Mutating a nanobody against a DsrE family protein

The target is a DsrE family protein from Gammaproteobacteria.

Target sequence: MRLFSLILLLSLSSLSMADTQVDRLLEADDAPVGVVFEIIEDDDDALGWALPKVARLSAQLRKRFPELPIAVVSHGREQFGLLADEAEGLMAPIHDKAQKLRDDDIDLHVCGVHAGWDGYTPEDYPAYVDVSPSGPAQIRDYRNLGFVLIVLQGPDY

Starting nanobody: EVQLVESGGGVVQPGGSLRLSCAASGFTLSGNMLYWYRQAAGIERELIASIFSSSRRAYVDSVKGRFTISRDNSENTMYLQMNSLRAEDTGLYYCASMPLVREGGRWVAKRYWGQGTLVTVSS

Predicted structure:
Amino acid sequence: MRLFSLILLLSLSSLSMADTQVDRLLEADDAPVGVVFEIIEDDDDALGWALPKVARLSAQLRKRFPELPIAVVSHGREQFGLLADEAEGLMAPIHDKAQKLRDDDIDLHVCGVHAGWDGYTPEDYPAYVDVSPSGPAQIRDYRNLGFVLIVLQGPDY
Amino acid sequence: EVQLVESGGGVVQPGGSLRLSCAASGFTLSGNMLYWYRQAAGIERELIASIFSSSRRAYVDSVKGRFTISRDNSENTMYLQMNSLRAEDTGLYYCASMPLVREGGRWVAKRYWGQGTLVTVSS
Repeated sequence: MRLFSLILLLSLSSLSMADTQVDRLLEADDAPVGVVFEIIEDDDDALGWALPKVARLSAQLRKRFPELPIAVVSHGREQFGLLADEAEGLMAPIHDKAQKLRDDDIDLHVCGVHAGWDGYTPEDYPAYVDVSPSGPAQIRDYRNLGFVLIVLQGPDY
Repeated sequence: EVQLVESGGGVVQPGGSLRLSCAASGFTLSGNMLYWYRQAAGIERELIASIFSSSRRAYVDSVKGRFTISRDNSENTMYLQMNSLRAEDTGLYYCASMPLVREGGRWVAKRYWGQGTLVTVSS
């Protein structure tokens, strides 16, 4: 009876590596300098799950640390969901979520070099999106400022 | 040609203030990430402040609350206001940016540096 209940509770709860990293930060005595979330996926639609996950984790972090600087770097195939020409139609929910993050003072970056390989320029993204010259370089710069890197891995199991 | 030129360094007493300038040519500061680095004698350059294209700012803990990075897009110039200076702030100060440029038919990201301006904090 108790063993079955314990097994059922454990099987309903699955933590990602990102959830585990956030839990560690929440247990720390002091806030980190900031948090940067990395998204790098082969799936054009991945911002559909990744941006809500950023929002959830950011809310947890800011409940504990209200002034915590938070940024997102998207530099896989999913970054093209933020193209301005994609702001209506199927990608409108992604743009709505992305704009909500910006309204909550969360910086949102895409990779300019990656965009350029596909023939896009920074002007092809909405003004609320920061087009970093290089996604990896942007992450390195955040880390050099003392930000903690949290890599978002695919959807929850 | 991309160029960055720092100015405004000098000798100041502890507790004093300086304002550094970084004039850019060959690209616009608007829409680009902008950086200030510091290099003390015998140490590698360290990133100390950044202003993003969104105008959000970030600082390392050692300068937070004392230094303010800013940008004037109409003059294509970035600034570092340094207040409450300490002896450990002594060093060569560099501005940097990484504009996306076209080379050989490809887009490349390349970090460009100024030549540095010296700040000495001594009594």

All structures and binding outcomes here are computed predictions, not measurements.

Step 1 puts tyrosine in place of Ala109 in the binder's CDR3, and is predicted to yield a looser binder. Neither version docks convincingly, so no contacts explain the loss. The starting sequence remains the template, the design on which the next mutation is made.

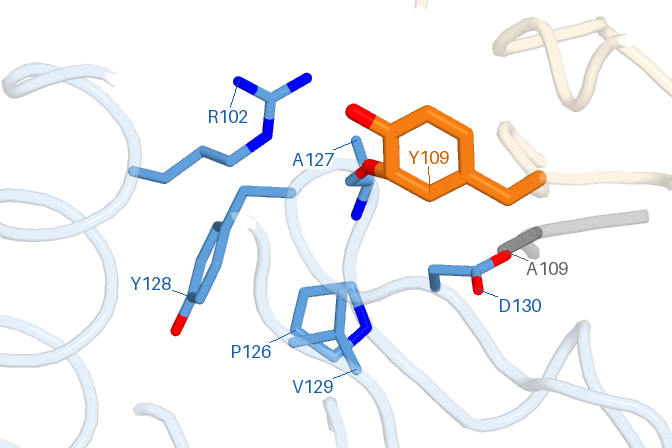
Tyrosine (orange) in place of Ala109 (gray), with the old binder laid onto the new pose and target residues including Arg102, Tyr128 and Asp130 in blue. Throughout, dashed lines are the polar contacts of just the one model drawn; a bond that most other predictions lack is treated as absent in the text.

In step 2, tyrosine in place of Leu100, also in CDR3, is expected to disfavor complex formation. Again there is no reliable binding geometry to interpret, and the template stays.

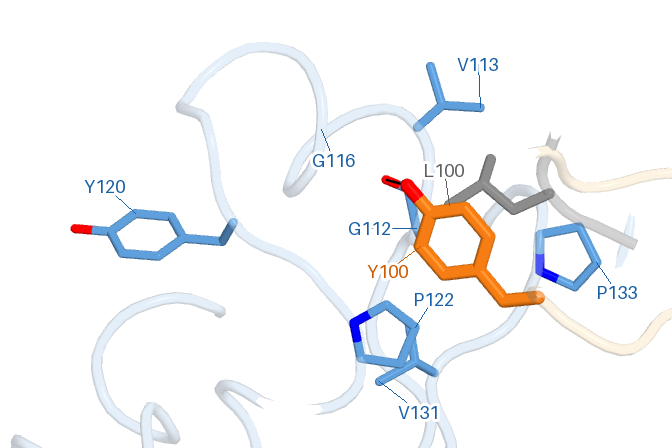
Tyrosine in place of Leu100, with target Gly112, Val113 and Pro133.

If the binder is given leucine in place of Phe52 in CDR2, as in step 3, it is predicted to bind better. A credible complex now appears, with Leu52 resting against Tyr142 on a target helix. The smaller, branched side chain may fit this surface more easily than a rigid ring. Leu52 joins the template.

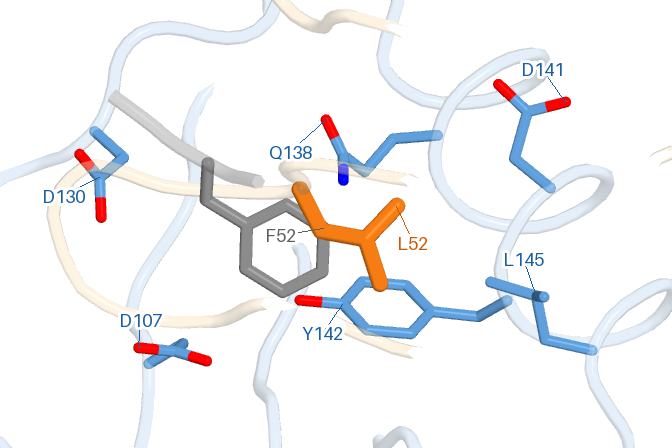
Leucine in place of Phe52, with target Asp141, Tyr142 and Leu145.

Step 4, serine in place of Met33 in CDR1 and tyrosine in place of Arg56 in CDR2, yields a much looser binder in the model, with no dependable pose. In the template, Met33 only grazes target Gln138. Arg56, although near the target's positive Arg62, lies against target Pro69 and holds target Asp105 through a salt bridge and a hydrogen bond to its backbone. Arg56 appears to have more to lose, but the mutations cannot be separated. Both are dropped.

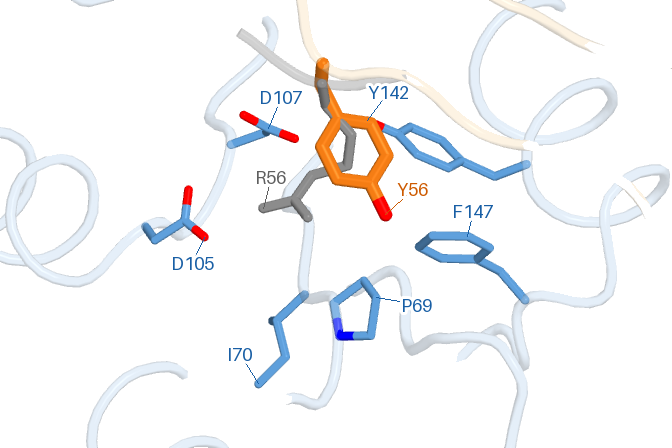
Tyrosine in place of Arg56, laid onto the earlier pose, with target Pro69, Asp105 and Asp107.

In step 5, arginine in place of Ser54 and valine in place of Ala58, both in CDR2, are predicted to favor complex formation. Ser54 merely brushes target Arg102. Arg54 sits near that like charge, but salt-bridges to target Asp130, hydrogen-bonds to the target backbone at Ala127 and Tyr128, and leans on Tyr128. Val58 covers target Leu145 and Phe147, where alanine hardly reaches Leu145, and binder Leu52 gains contact with target Asp141. Charge pairing and nonpolar burial could both contribute, and both mutations are kept.

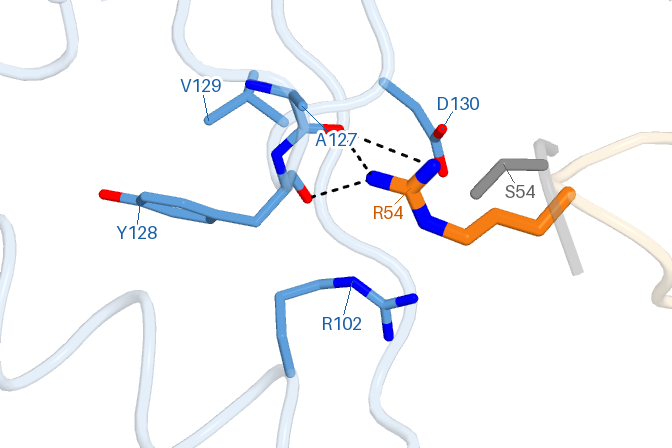
Arginine in place of Ser54, with target Arg102, Ala127, Tyr128 and Asp130.

Given tryptophan in place of Gly31 and aspartate in place of Tyr35 in step 6, the binder is expected to bind far better. These CDR1 residues do not explain it directly: Trp31 only skims target Asp130, and Asp35 trades tyrosine's hydrogen bond and packing with target Asp141 for a like-charge approach. Elsewhere, binder Asn32 gains a hydrogen bond to the backbone of target Val131, binder Ser55 gains one to target Asp107, and binder Met33 meets target Ala137. Binder Arg54 leaves target Arg102 and Tyr128. Perhaps the pair lets the loops settle differently. Both enter the template.

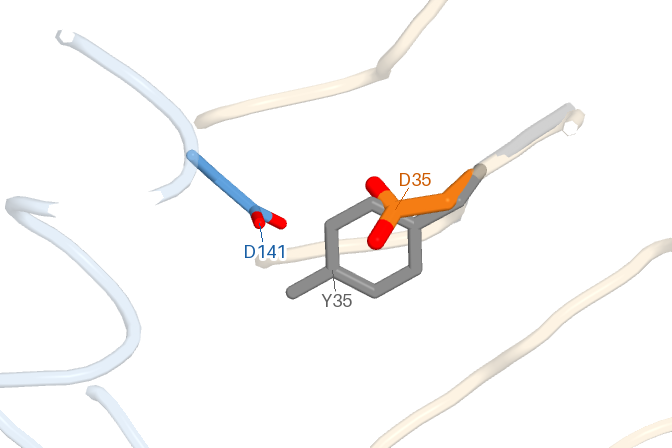
Aspartate in place of Tyr35, with target Asp141.

Step 7, aspartate in place of Asn32 in CDR1, yields a binder modelled as about equivalent to the template. The hydrogen bond to the backbone of target Val131 gives way to one with target His109, and the new charge lies near target Asp130. The exchange seems to balance out, and Asn32 stays.

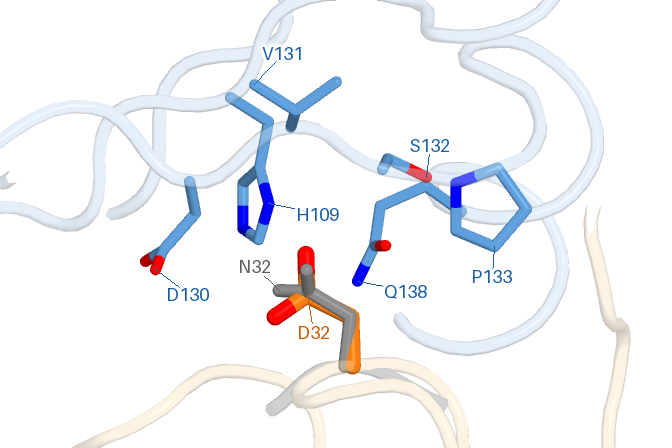
Aspartate in place of Asn32, with target His109, Asp130 and Val131.

In step 8, threonine in place of both Ser55 and Arg56 is predicted to strongly disfavor complex formation. Thr55 preserves serine's hydrogen bond to target Asp107. Thr56 also bonds to Asp107, but lacks arginine's salt bridges to target Asp105 and Asp107 and its contact with target Pro69. The binder's framework Leu47 also comes off target Asp141. Losing the long cation beside two acids is the plausible cause, though it is not isolated. The template is unchanged.

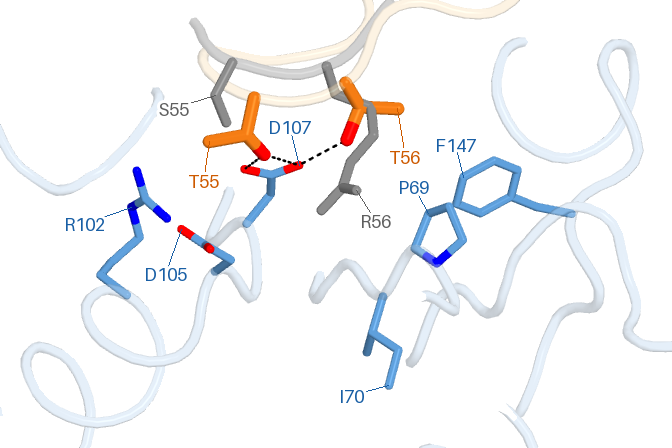
Threonines in place of Ser55 and Arg56, with target Pro69, Asp105 and Asp107.

If the binder receives tyrosine in place of Leu52 and histidine in place of Arg56, in step 9, it is expected to bind far worse. Leu52 nestles against target Asp141, Tyr142 and Leu145 while its backbone hydrogen-bonds to target Gln138, and Arg56 supplies its salt bridges. The variant cannot be placed reliably. Crowding by the ring, the shorter and mostly neutral histidine, or both could be responsible, and neither is kept.

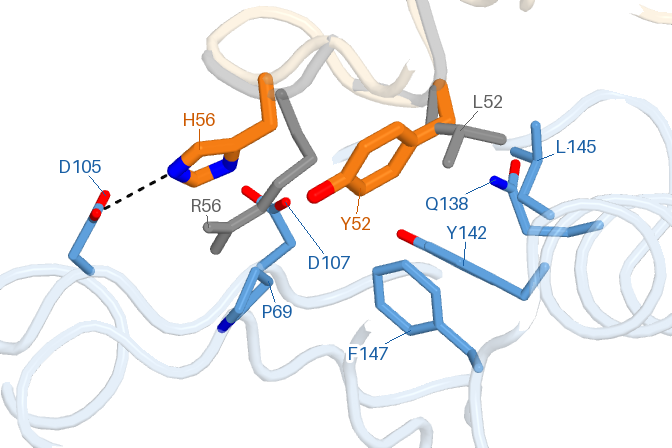
Tyrosine in place of Leu52 and histidine in place of Arg56, with target Asp105, Asp107, Tyr142 and Leu145.

Step 10, histidine in place of Trp107 in CDR3, yields a binder predicted to roughly match the template. Either ring lies on target Gly116. Glycine leaves the backbone exposed, and a smaller flat ring apparently covers it adequately. Trp107 remains.

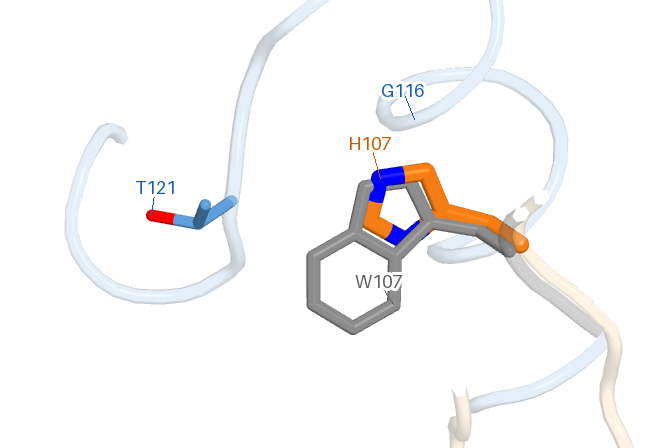
Histidine in place of Trp107, with target Gly116 and Thr121.

In step 11, asparagine in place of Asp35 and threonine in place of Leu52 are computed to heavily disfavor complex formation. Asn35 turns the like-charge approach to target Asp141 into a hydrogen bond, but Thr52 makes only glancing contact with target Asp107 and Tyr142. Binder Asn32 loses target Val131, and binder Met33 loses target Ala137 and Gln138. New contacts, such as binder Trp31 on target Pro122, do not compensate. Threonine may be too short and polar to stand in for leucine, although it is not tested alone. Both are discarded.

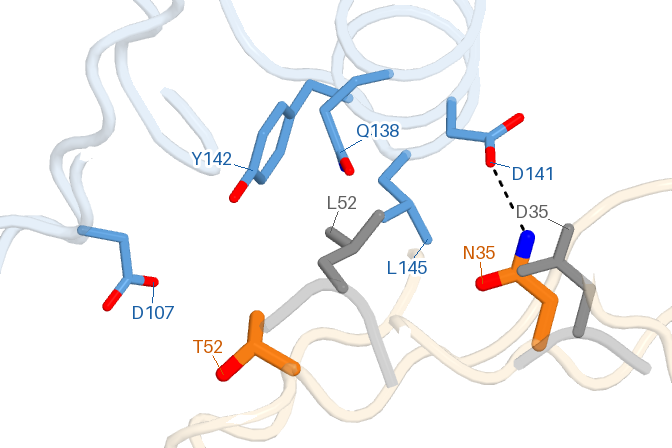
Asparagine in place of Asp35 and threonine in place of Leu52, with target Asp141, Tyr142 and Leu145.

With histidine in place of Leu52 as the only mutation in step 12, the binder is predicted to bind far worse. Leucine's seat on the target helix gives way to no trustworthy pose at all, suggesting that a polar ring is a poor match for target Tyr142 and Leu145. Leu52 stays.

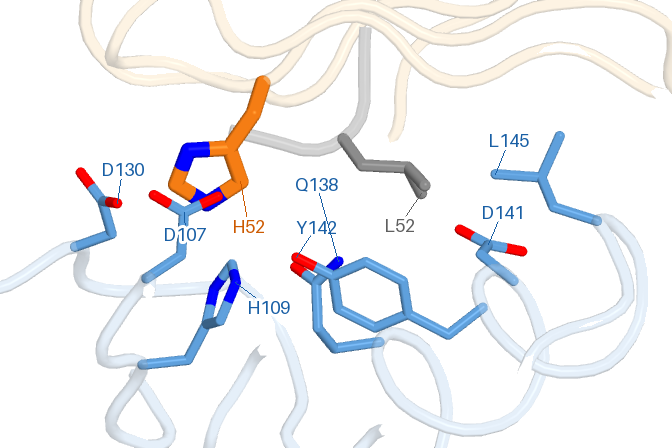
Histidine in place of Leu52, with target Gln138, Tyr142 and Leu145.

Step 13, lysine in place of Arg54, yields a binder expected to be on a par with the template. Both residues hydrogen-bond to the backbone of target Ala127. Arginine rests against target Asp130, whereas lysine bonds to it through its own backbone. Either long, positive side chain seems to serve, and the template keeps arginine.

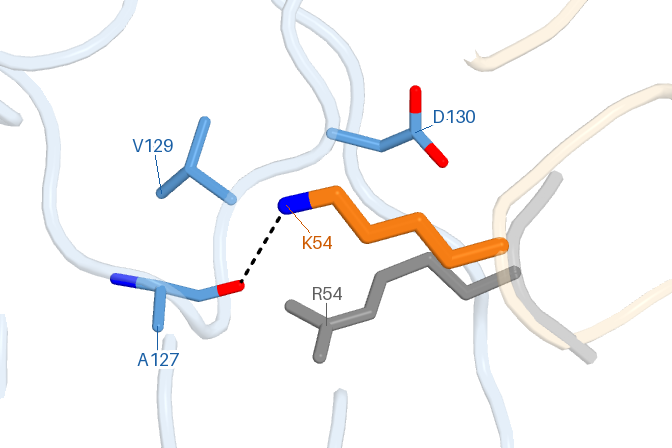
Lysine in place of Arg54, with target Ala127, Val129 and Asp130.

In step 14, serine in place of Asp35 and threonine in place of Ser53 are predicted to disfavor complex formation. Ser35 removes the like charge beside target Asp141 but scarcely contacts it. In CDR2, Thr53 still touches target Asp107 without serine's hydrogen bond. Binder Ser55 also loses its bond to Asp107, and binder Leu52 and Arg54 lose packing on target Asp141 and Asp130, respectively, although binder Asn32 gains a bond to Asp130. The added methyl may disturb the loop, but either mutation could be at fault. Neither is adopted.

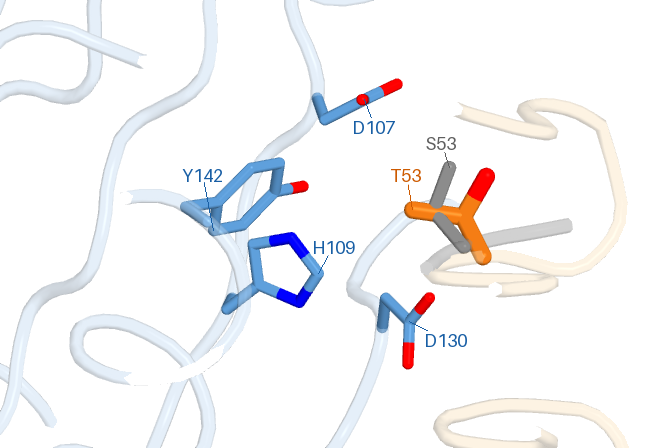
Threonine in place of Ser53, with target Asp107, His109 and Asp130.

If the binder takes lysine in place of Met98 and histidine in place of Trp107, in step 15, it is expected to bind far worse. In the template's CDR3, Met98 lies across target Pro133 and Ala137, and Trp107 covers target Gly116. The variant has no convincing docking. Since the histidine alone is tolerated, suspicion falls on lysine, which would bring a charge onto a nonpolar patch. The template stands.

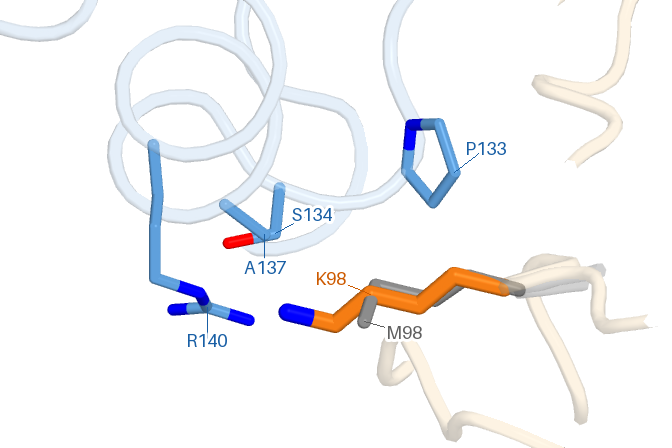
Lysine in place of Met98, laid onto the earlier pose, with target Pro133, Ala137 and Arg140.

Step 16, lysine in place of Leu52 and threonine in place of Ser53, yields a much looser predicted binder. Where the template has Leu52 against the target helix and Ser53 bonded to target Asp107, the variant's placement is uncertain. A charge beside target Tyr142 and Leu145 is plausibly costly, but threonine may share the blame. Both are dropped.

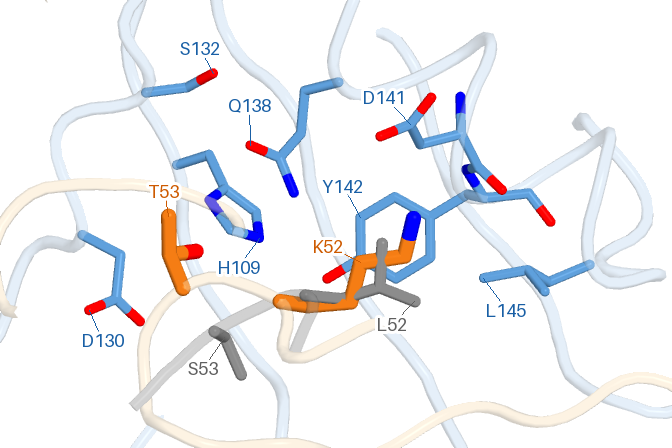
Lysine in place of Leu52 and threonine in place of Ser53, laid onto the earlier pose, with target His109, Tyr142 and Leu145.

In step 17, phenylalanine in place of Leu52, a return to the starting residue, is modelled as strongly disfavoring complex formation. The ring still contacts target Asp141, Tyr142 and Leu145, but the backbone hydrogen bond to target Gln138 disappears, as do the bonds from binder Asn32 and Ser55. Extra packing by binder Met33, Leu47 and Val60 does not offset this. The bulkier ring may shift the binder enough to spoil its polar contacts, so hydrophobicity alone seems insufficient. Leucine is retained.

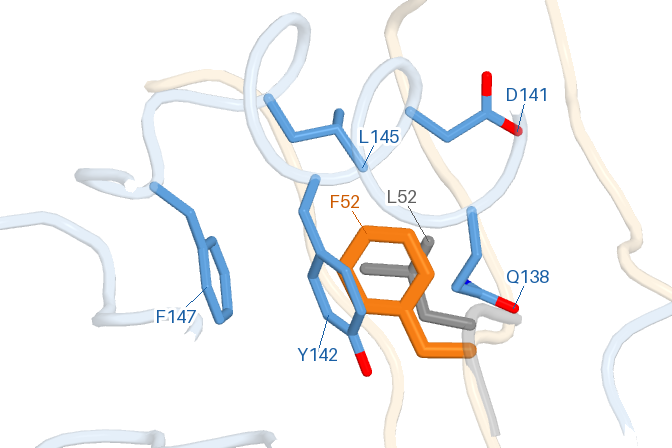
Phenylalanine in place of Leu52, with target Gln138, Asp141, Tyr142 and Leu145.

Given serine in place of Val58 in step 18, the binder is predicted to bind better. The local contacts do not explain this, since serine only brushes target Leu145 and Phe147, which valine sits against. Elsewhere, binder Leu47 gains contact with target Asn144 and the backbone of binder Trp107 bonds to target Trp117, while binder Ser55 loses its bond to target Asp107. A smaller residue may allow a better overall seating. Ser58 is kept.

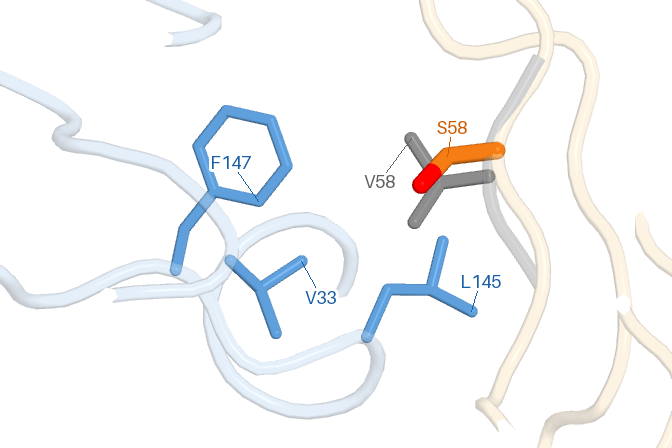
Serine in place of Val58, with target Leu145 and Phe147.

The best design overall carries Trp31, Asp35, Leu52, Arg54 and Ser58. It has a confidently modelled interface and is predicted to bind far better than the starting nanobody.

Final sequence: EVQLVESGGGVVQPGGSLRLSCAASGFTLSWNMLDWYRQAAGIERELIASILSRSRRSYVDSVKGRFTISRDNSENTMYLQMNSLRAEDTGLYYCASMPLVREGGRWVAKRYWGQGTLVTVSS

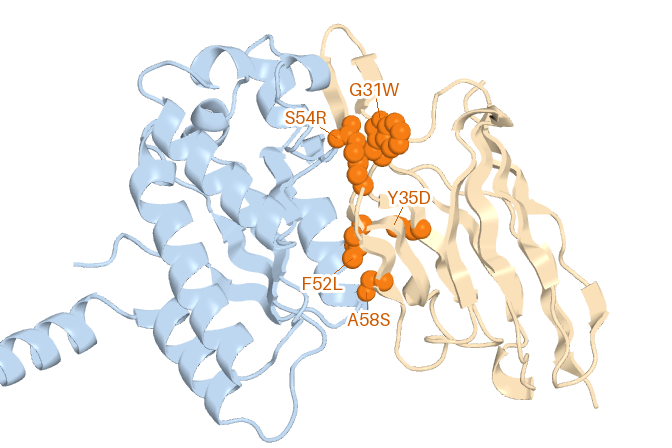
The final complex, with the target pale blue, the binder pale orange and side chains that differ from the start as orange spheres.

For this target, the predictions most clearly favor a medium-sized aliphatic residue at binder position 52. Leucine fits against target Asp141, Tyr142 and Leu145 while keeping its backbone bond to target Gln138. Phenylalanine and histidine each fare far worse, as do pairs containing tyrosine, threonine or lysine there.

In the rest of CDR2, they favor long cations facing the target's acids: Arg56 for target Asp105 and Asp107, and arginine or lysine at 54 for target Asp130. Small serines accompany them at 53, 55 and 58, with serine preferred to valine at 58. In CDR1, Trp31 and Asp35 are favored as a pair, despite the like charge at target Asp141.

Nonpolar contacts complete the modelled interface. Binder Met33 and Met98 cover target Pro133 and Ala137, binder Leu100 covers target Gly112 and Val113, and binder Leu47 meets target Asn144 and Leu145. Tryptophan or histidine at binder position 107 can lie on target Gly116, and binder Arg111 adds a salt bridge to target Asp141. The predictions argue against rings or polar side chains at 52 and, less directly because those mutations come in pairs, against removing Arg56, putting threonine at 53 or placing a charge at 98.